# Shaping an antibody against a cupredoxin-like protein

The target is an EfeO-type cupredoxin-like domain-containing protein from Micrococcaceae. The site spans several strands and their neighbouring loops, and the binder is an antibody Fv.

Target sequence: MKAIQARAALPLTAALLLVGCASGGGSPGASTAQGTATASATATETTTATTAGAAITIKDFDYGAPLTVAPGAVVTVTNKDTAGHTVTVDDGSAFDVNVRGNGGTATFTAPSLPGTYPYHCTYHPNMHGTLTVK

Starting antibody: VH: EVQLEQSGAELMKPGASVKISCKATGYNIILAQLEWIKQRPGHSLEWIGEIETLTGKTYYNEKVKGKVTFTADASSNTAYMQLSSLTSEDSAVYYCARNYVAFDYWGQGTTLTVSS VL: DIELTQSPATLSVTPGDSVSLSCRASQSVLKGLHWYQQKSHESPRLLIKYASTSLSGIPSRFSGSGSGTDFTLSINSVETEDFGVYFCQQDIDDTYTFGGGTKLDIK

This is the structural model for those sequences.
């Protein structure tokens, strides 16, 4: 069994990456290599294993740091609380997703128009976050 | 427009297995969870479970645990529910529904008849 | 599991009447209560999300209210296309549940 983080940007076109590249660490997880020539720019970006792309992690009734993404990026929400939460844009209808507690995940597509999009939890009105699209 | 198209009606014998498909058009299936709902004639709607189509994680109603299996195939934009060890109590209409804030789009339903 | 109790089970009305359909939860579901309409031989259709938010394209005569344990779907001036069964559903718990339905019949 091999867990490989080769990137074909298959799964999704995630938007901006979050930070985190701190830990280097080589883990032997066997992999399938594939070349995208240009990306040899050390390629890169990749965005990588983590392209992890754009993510919101909910914990302790808190959405975490403000997130900046490209227009149309797929944003993944992970909820580490036991309570269910939503990610609901404050104004308009650009996004509104429910995410189960206990490690549930959900996704939404970031708005196509650049701007700042405050959001909240419909179940817990004191929870606020901000999504910036640029 | 978002649509969920389910596979056609099935007539099955007790003890068999069946796999019902739910093909999405108008959106990428990984962008929302997918729900499965059962409705027996004359009964209310019964939630069977959910699949997080991005991760493959599944949540089953305890009443059907061991009876159903959900899968999803992103490349064909299709989700599946397999029911095993069929009995007459499995005769019902089965719906798939997208969960992007409640069940906002539903398939047309698949009628399963299990006849002894 | 959170039990949702809908009442009345059947409601017979004349077009033009205004009606209220009740859904009561066995414990608080906050605003995680949604309403669906199912016409004969059709799939359910989402009308109201989060107790009171109408979906695009839903006639304005439909409205929802409530939070916690007691919820109401109101139909102002029922029209002939409104006849069918109405279900409430909660998604606050890990196991989602539906109410038993209220059938809206022509008198």
């Amino acid at each position: 069994m091999k867990a490989i983080q080769a990137r074909a940007a298959l799964p999704l076109t995630a938007a901006l990456l979050l930070v985190g590249c701190a830990s280097g660490g080589g883990s032997p997880g066997a992999s399938t290599a594939q070349g995208t020539a240009t990306a040899s720019a050390t390629a890169t970006e990749t965005t990588t294993a983590t392209t992890a792309g754009a993510a919101i992690t909910i914990k302790d009734f808190d959405y975490g740091a403000p997130l900046t993404v490209a227009p149309g990026a797929v944003v993944t929400v992970t909820n580490k609380d036991t309570a269910g939460h939503t990610v609901t844009v404050d104004d308009g209808s650009a996004f509104d997703v429910n995410v189960r507690g206990n490690g549930g995940t959900a996704t939404f597509t970031a708005p196509s128009l650049p701007g700042t999009y405050p959001y909240h939890c419909t179940y817990h009105p004191n929870m606020h976050g901000t999504l910036t699209v640029k | 427009e978002v649509q969920l198209e389910q596979s056609g009606a099935e007539l099955m014998k007790p003890g068999a297995s069946v796999k019902i498909s739910c093909k999405a058009t108008g959106y990428n299936i990984i962008l929302a969870q997918l729900e499965w709902i059962k409705q027996r004639p004359g009964h209310s709607l019964e939630w069977i479970g959910e699949i997080e189509t991005l991760t493959g994680k599944t949540y089953y109603n305890e009443k059907v645990k061991g009876k159903v299996t959900f899968t999803a195939d992103a490349s064909s934009n299709t989700a599946y529910m397999q029911l095993s060890s069929l009995t007459s109590e499995d005769s019902a209409v089965y719906y798939c529904a997208r969960n992007y804030v409640a069940f906002d789009y539903w398939g047309q339903g698949t009628t399963l008849t299990v006849s002894s | 599991d959170i039990e949702l109790t809908q009442s009345p089970a059947t409601l017979s009305v004349t077009p033009g009447d205004s009606v209220s359909l009740s859904c009561r939860a066995s414990q608080s579901v906050l605003k995680g209560l949604h309403w669906y309409q199912q016409k004969s031989h059709e799939s359910p259709r989402l009308l109201i999300k989060y107790a009171s938010t109408s979906l695009s394209g839903i006639p304005s005569r439909f409205s929802g209210s409530g939070s916690g344990t007691d919820f109401t779907l109101s139909i102002n001036s029922v029209e002939t296309e409104d006849f069918g069964v109405y279900f409430c559903q909660q998604d606050i718990d890990d196991t989602y549940t539906f109410g038993g339905g209220t059938k809206l019949d022509i008198k």

Numbering is sequential along each chain. The target's strands present Asp96, Val97, Asn98 and Thr105, while its loops carry Arg100 and Tyr123. Every structure and binding effect described here is computed, and none is measured. Each mutant is built from and compared with the parent, meaning the best design so far.

## 1. Light-chain D94Y

Q: Light-chain Asp94, in CDR-L3, holds the target's Arg100 through a salt bridge and a backbone hydrogen bond. What happens with tyrosine?

A: Predicted binding is essentially unchanged, and the parent stays. In a shifted pose, Tyr94 keeps the backbone bond, lies against target Gly84 and Asn98 through Arg100, and hydrogen-bonds to Asn98 and the Val99 backbone. These contacts may offset the lost salt bridge.

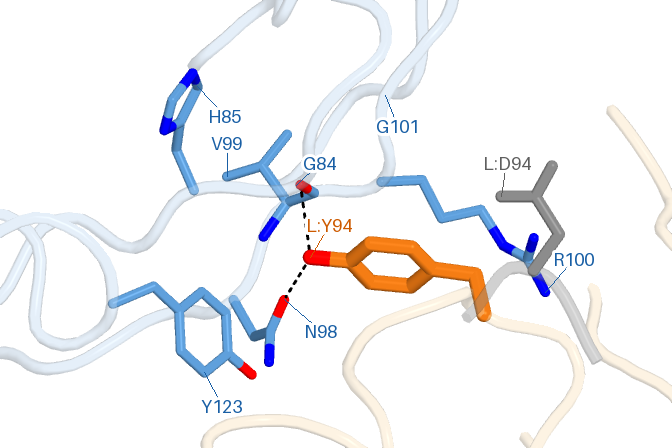
Light-chain D94Y is overlaid near Asn98, Val99 and Arg100, with the old side chain gray, the new one orange and target residues blue. Only one of the repeated predictions is pictured each time, with dashes for its possible hydrogen bonds; a bond that most other predictions lack is treated as absent in the text.

## 2. Heavy-chain E52Q

Q: Heavy-chain Glu52, in CDR-H2, rests against the target's Gly104 and Thr105 and hydrogen-bonds to the latter. What does removing its charge do?

A: Predicted binding holds about level, so the change is not kept. Gln52 packs less closely but preserves the hydrogen bonds, suggesting that they need no charge.

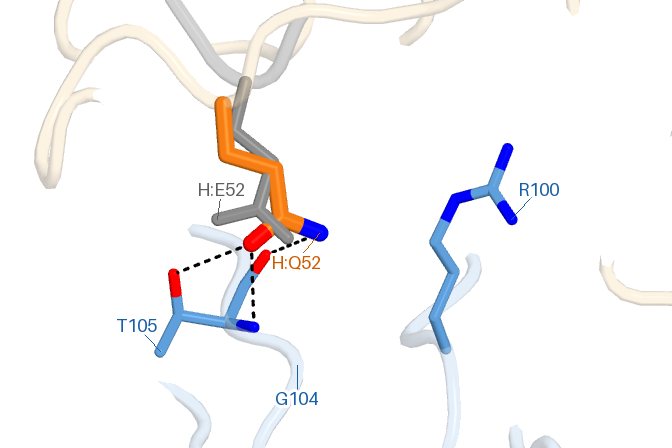
Heavy-chain E52Q is shown with target Arg100, Gly104 and Thr105.

## 3. Heavy-chain L54Q

Q: Heavy-chain Leu54, in CDR-H2, only grazes the target's Thr76 and Thr107. How does a polar glutamine fare?

A: There is no clear predicted gain or loss, and the parent stands. The pose shifts, but Gln54 remains just as peripheral, which probably explains the tolerance.

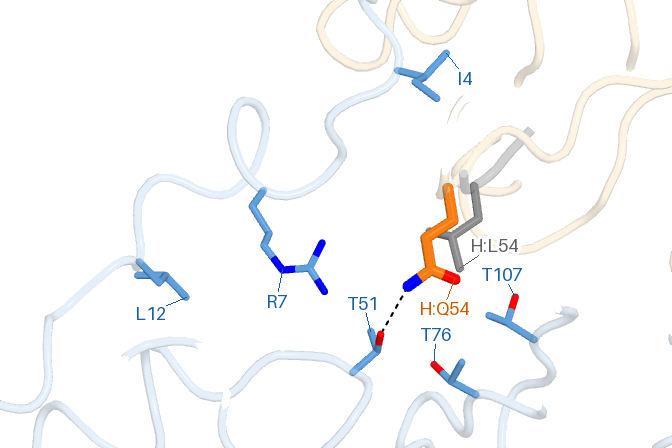
Heavy-chain L54Q appears with target residues including Thr76 and Thr107.

## 4. Heavy-chain K57P

Q: Heavy-chain Lys57, in CDR-H2, brushes the target's Asn102, Gly103 and Gly104. What follows from a proline here?

A: The change is predicted to impair binding and is dropped. The pose shifts, and Pro57 has no consistent partner on the target. Proline restricts the backbone and lacks an amide hydrogen, so it may distort the loop.

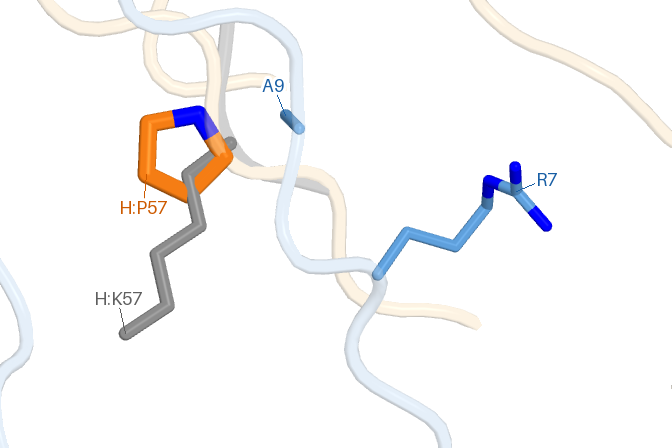
Heavy-chain K57P is overlaid on the mutant's pose, with target Arg7 and Ala9.

## 5. Light-chain G32D

Q: Light-chain Gly32, in CDR-L1, just reaches the target's Tyr123. What does aspartate do in its place?

A: It brings a large predicted loss, and glycine stays. The mutant cannot be placed reliably on the target, so its contacts are unknown. Added bulk or negative charge may be hard to accommodate beside the tyrosine ring.

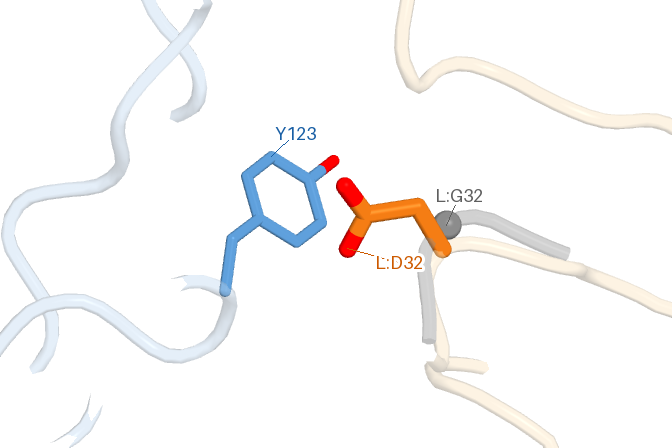
Light-chain G32D is laid onto the parent's pose beside target Tyr123.

## 6. Heavy-chain I30W and K57S, light-chain D91Y and D94Y

Q: Heavy-chain Ile30 makes a backbone hydrogen bond to target Thr107, and heavy-chain Lys57 skims target Asn102 through Gly104. Light-chain Asp91 hydrogen-bonds to target Asn98 and Tyr123, while light-chain Asp94 pairs with target Arg100. What if all four change?

A: Predicted binding is greatly reduced, and the set is discarded. No dependable pose emerges. Three new aromatic side chains may crowd the interface, but no single change can be blamed, and D94Y alone is tolerated.

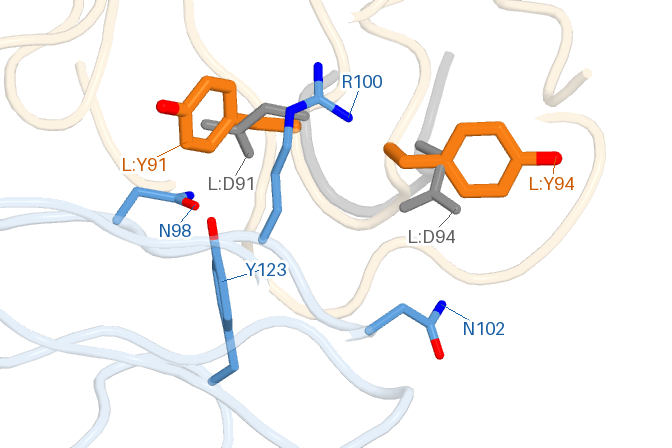
Light-chain D91Y and D94Y are laid onto the parent's pose near target Asn98, Arg100 and Tyr123.

## 7. Light-chain Y96R

Q: Light-chain Tyr96, in CDR-L3, lies against the target's Arg100. How does arginine compare?

A: Predicted binding is about the same, and the parent remains. The pose adjusts, and Arg96 still contacts Arg100 despite their like charges. Arginines can stack their flat ends, which might balance some repulsion.

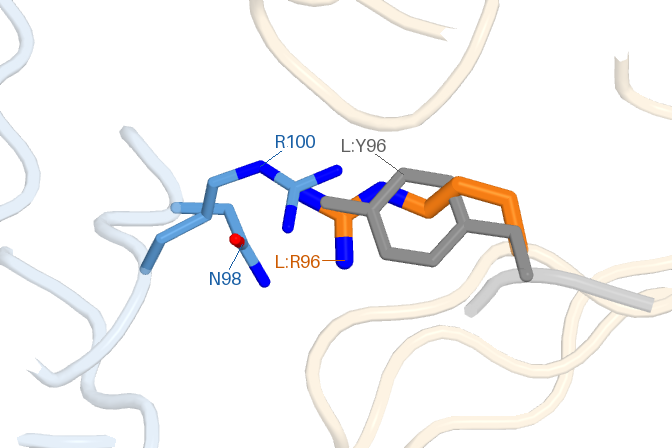
Light-chain Y96R is overlaid on the mutant's pose near target Asn98 and Arg100.

## 8. Light-chain K49H

Q: Light-chain Lys49, a framework residue, forms a salt bridge with the target's Asp96. What is the effect of histidine?

A: A large predicted loss follows, so lysine is retained. The modelled complex has no trustworthy arrangement. Histidine is shorter and mostly uncharged at neutral pH, so it probably cannot sustain the salt bridge.

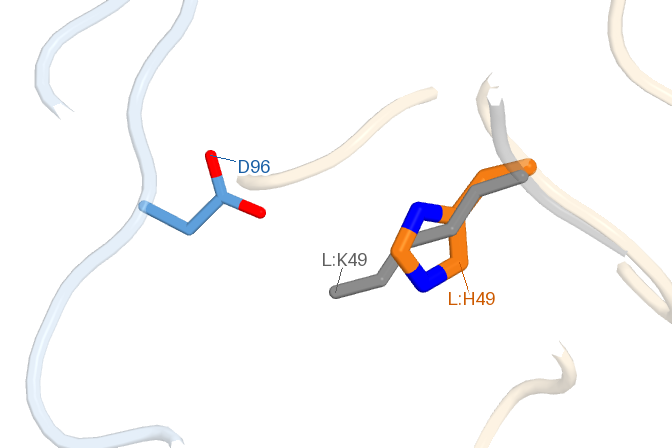
Light-chain K49H is laid onto the parent's pose beside target Asp96.

## 9. Heavy-chain Y59A

Q: Heavy-chain Tyr59, in CDR-H2, leans on the target's Arg100. What comes of trimming it to alanine?

A: Predicted binding is reduced, and the parent stays. Ala59 scarcely reaches Arg100, and the shifted pose also loses packing against target Val74 and Phe108. The ring likely gives the arginine a broad supporting surface that a methyl group cannot.

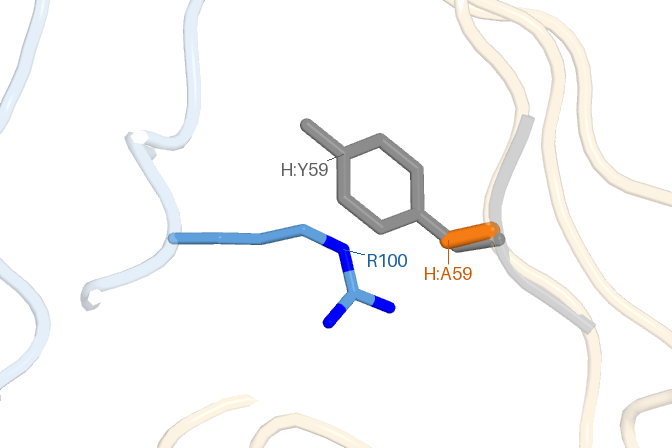
Heavy-chain Y59A is overlaid on the mutant's pose beside target Arg100.

## 10. Heavy-chain E52N and T55F, light-chain Y50I and I92L

Q: Heavy-chain Glu52 and Thr55 both meet target Thr105. Light-chain Tyr50 covers target Thr86, Asp96, Thr122 and Tyr123, and light-chain Ile92 also touches Tyr123. How do the four replacements fare together?

A: They are predicted to impair binding severely and are set aside. Without a reliable pose, the cause is unresolved. Losing the broad Tyr50 surface and crowding Thr105 are both possibilities.

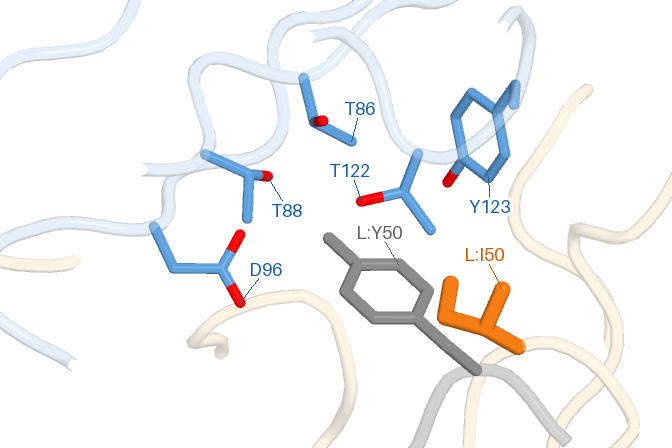
Light-chain Y50I is shown with target Thr86, Asp96, Thr122 and Tyr123.

## 11. Light-chain L30I

Q: Light-chain Leu30, in CDR-L1, lightly contacts the target's Tyr123 and His124. What does its isomer do?

A: The mutant roughly matches the parent in predicted binding and is not adopted. Ile30 settles against Tyr123, but this exchange of similar hydrophobic groups apparently adds little.

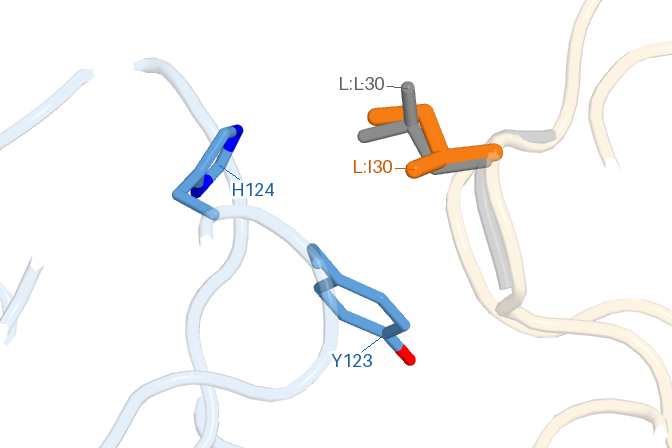
Light-chain L30I is overlaid on the mutant's pose near target Tyr123 and His124.

## 12. Heavy-chain Y100I

Q: Heavy-chain Tyr100, in CDR-H3, sits against the target's Val97 and Phe108. What happens with isoleucine?

A: Predicted binding is improved, and this mutant becomes the parent. In a shifted pose, Ile100 keeps the Val97 contact and forms a backbone-to-backbone hydrogen bond with target Asn98. Heavy-chain Val101 now reaches Val97 too. A smaller, beta-branched side chain may let the loop lie closer along the strand.

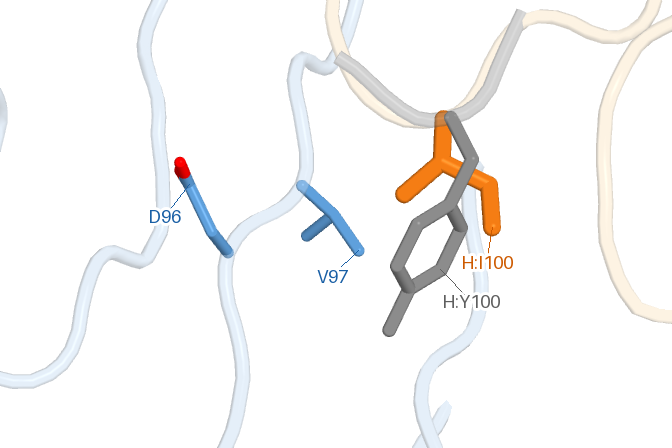
Heavy-chain Y100I is overlaid on the mutant's pose near target Asp96 and Val97.

## 13. Light-chain L30E

Q: Light-chain Leu30 still lies at the fringe of the target's Tyr123 and His124. How does glutamate compare?

A: The predicted loss is large, so leucine stays. The pose shifts, yet Glu30 touches the same residues just as faintly, leaving the result unexplained by contacts. Since isoleucine is tolerated, the charge may be responsible.

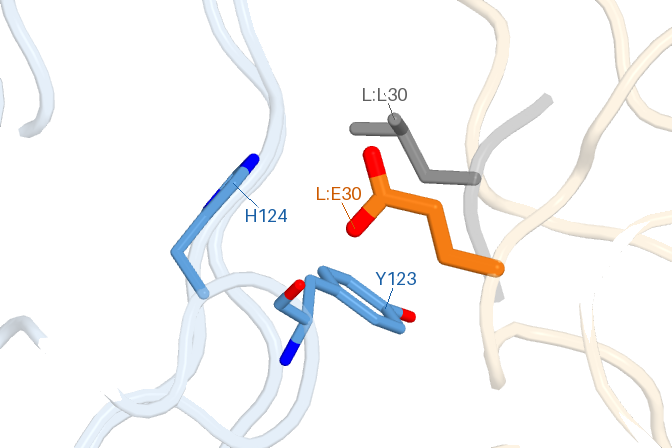
Light-chain L30E appears beside target Tyr123 and His124.

## 14. Light-chain D91S

Q: Light-chain Asp91, in CDR-L3, hydrogen-bonds to the target's Asn98 and Tyr123. What does serine do here?

A: It leaves predicted binding about where it is, and the parent stands. With a shift in pose, Ser91 keeps the bond to Tyr123 and gives up Asn98. A small, neutral polar group seems sufficient.

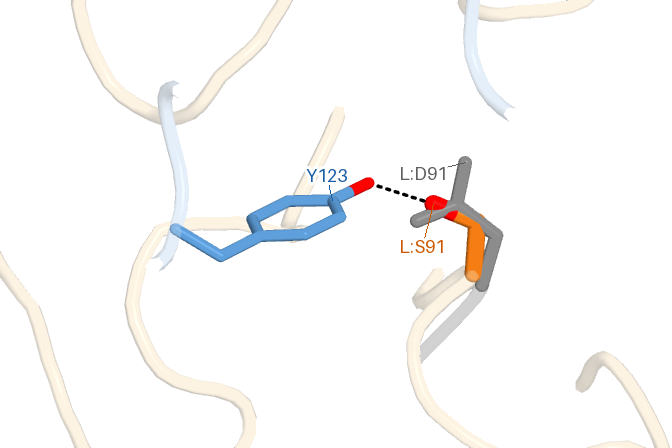
Light-chain D91S is overlaid on the mutant's pose beside target Tyr123.

## 15. Heavy-chain L31I and T55V, light-chain Y50H and D91H

Q: Heavy-chain Leu31 touches target Val74 and makes a backbone bond to Thr107, while heavy-chain Thr55 now grazes target Thr105. Light-chain Tyr50 spans target Thr86, Asp96, Thr122 and Tyr123, and light-chain Asp91 bonds to target Asn98 and Tyr123. What does this combination do?

A: It gives a predicted loss and is not kept. The pose shifts, Ile31 loses Val74, and Val55 stays marginal. His50 retains only Thr122, and His91 engages only Asn98. Thinner coverage of Tyr123 may contribute, though no change is isolated.

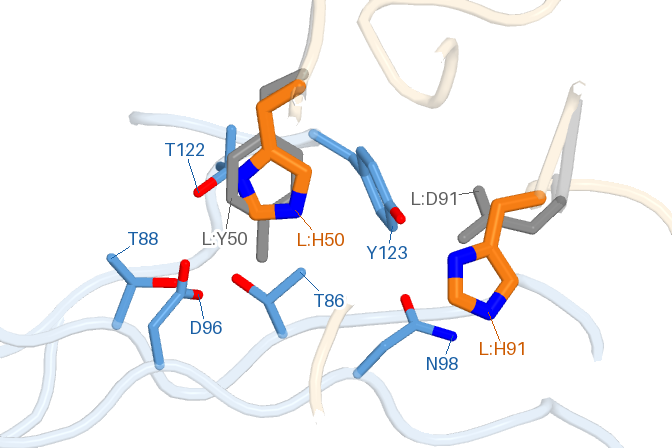
Light-chain Y50H and D91H are shown with target Asp96, Asn98, Thr122 and Tyr123.

## 16. Heavy-chain V101S

Q: Heavy-chain Val101, in CDR-H3, rests against the target's Asp96 and Val97. What is the effect of serine?

A: The change is predicted to improve binding and joins Y100I in the parent. Ser101 hydrogen-bonds to the side chain and backbone of Asp96, while light-chain Tyr50 releases that residue as the pose shifts. A hydroxyl probably suits the carboxylate better than valine's methyl groups do.

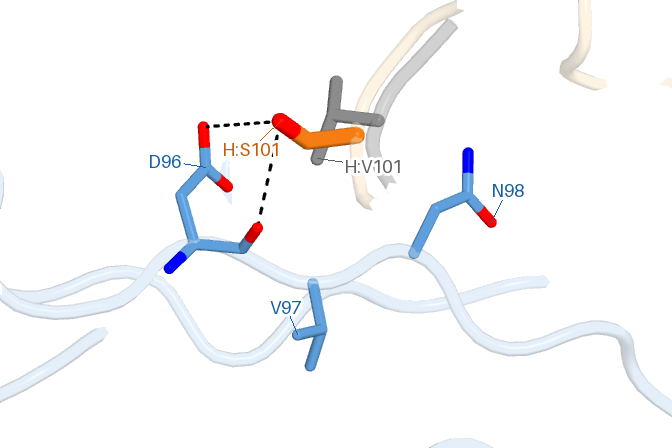
Heavy-chain V101S appears with target Asp96, Val97 and Asn98.

## 17. Heavy-chain L31G, light-chain D91S, I92L and D94T

Q: Heavy-chain Leu31, in CDR-H1, contacts target Val74 and Thr107. Light-chain Asp91 bonds to target Asn98 and Tyr123, light-chain Ile92 touches that tyrosine, and light-chain Asp94 now holds target Arg100 by its backbone alone. What if these change together?

A: The result is a predicted gain, and all four are kept. The antibody adopts a different pose, with Gly31 only skimming target Ala106 and Thr107. Ser91 bonds to Tyr123 through both backbone and side chain, while Leu92 and Thr94 preserve their predecessors' contacts. Shedding charges that form no salt bridge may help, as may glycine's flexibility. Credit belongs to the set, and D91S alone is neutral in an earlier parent.

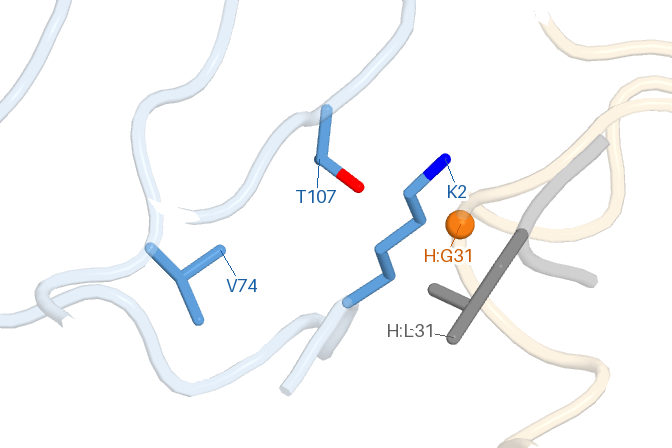
Heavy-chain L31G is shown with target Lys2, Val74 and Thr107.

## What this target wants

The best design is mutant 17, a large predicted gain over the start. It carries heavy-chain L31G, Y100I and V101S with light-chain D91S, I92L and D94T.

Final antibody: VH: EVQLEQSGAELMKPGASVKISCKATGYNIIGAQLEWIKQRPGHSLEWIGEIETLTGKTYYNEKVKGKVTFTADASSNTAYMQLSSLTSEDSAVYYCARNISAFDYWGQGTTLTVSS VL: DIELTQSPATLSVTPGDSVSLSCRASQSVLKGLHWYQQKSHESPRLLIKYASTSLSGIPSRFSGSGSGTDFTLSINSVETEDFGVYFCQQSLDTTYTFGGGTKLDIK

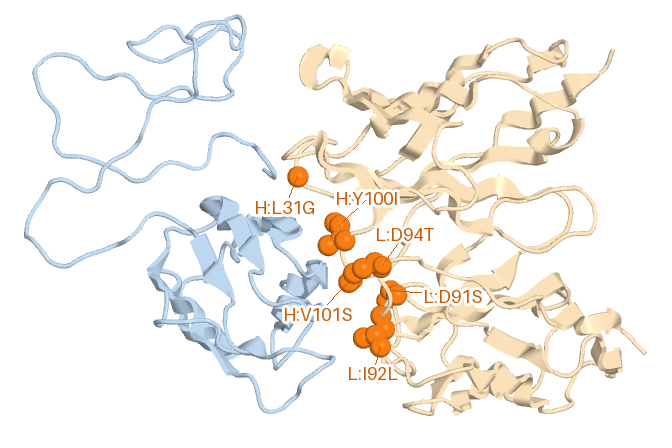
The final complex shows the target in pale blue and the antibody in pale orange, with side chains that differ from the start as orange spheres.

Along the target's Asp96 to Asn98 strand, the predictions favor compact side chains matched to their neighbours: hydrophobic heavy-chain Ile100 against Val97, with its backbone bonded to Asn98, and the hydroxyl of heavy-chain Ser101 at Asp96. They also favor a long, positive side chain, light-chain Lys49, for the salt bridge to Asp96. Nearby, heavy-chain Gln33 and Glu52 hydrogen-bond to target Thr105, and glutamine serves about equally at position 52.

Around target Arg100, the favored design supplies a salt bridge from heavy-chain Glu50 and aromatic surfaces from heavy-chain Tyr59 and light-chain Tyr96, although the latter tolerates arginine. Light-chain position 94 contributes through its backbone and need not be acidic. Target Tyr123 is met by hydrophobic or aromatic light-chain Leu30, Tyr50 and Leu92, along with the small, polar light-chain Ser91.

The predictions disfavor acidic residues at light-chain positions 30 and 32, histidine at light-chain 49, proline at heavy-chain 57 and alanine at heavy-chain 59. Combinations that replace light-chain Tyr50 or put a ring at light-chain 91 also give predicted losses, though the share of each change remains uncertain.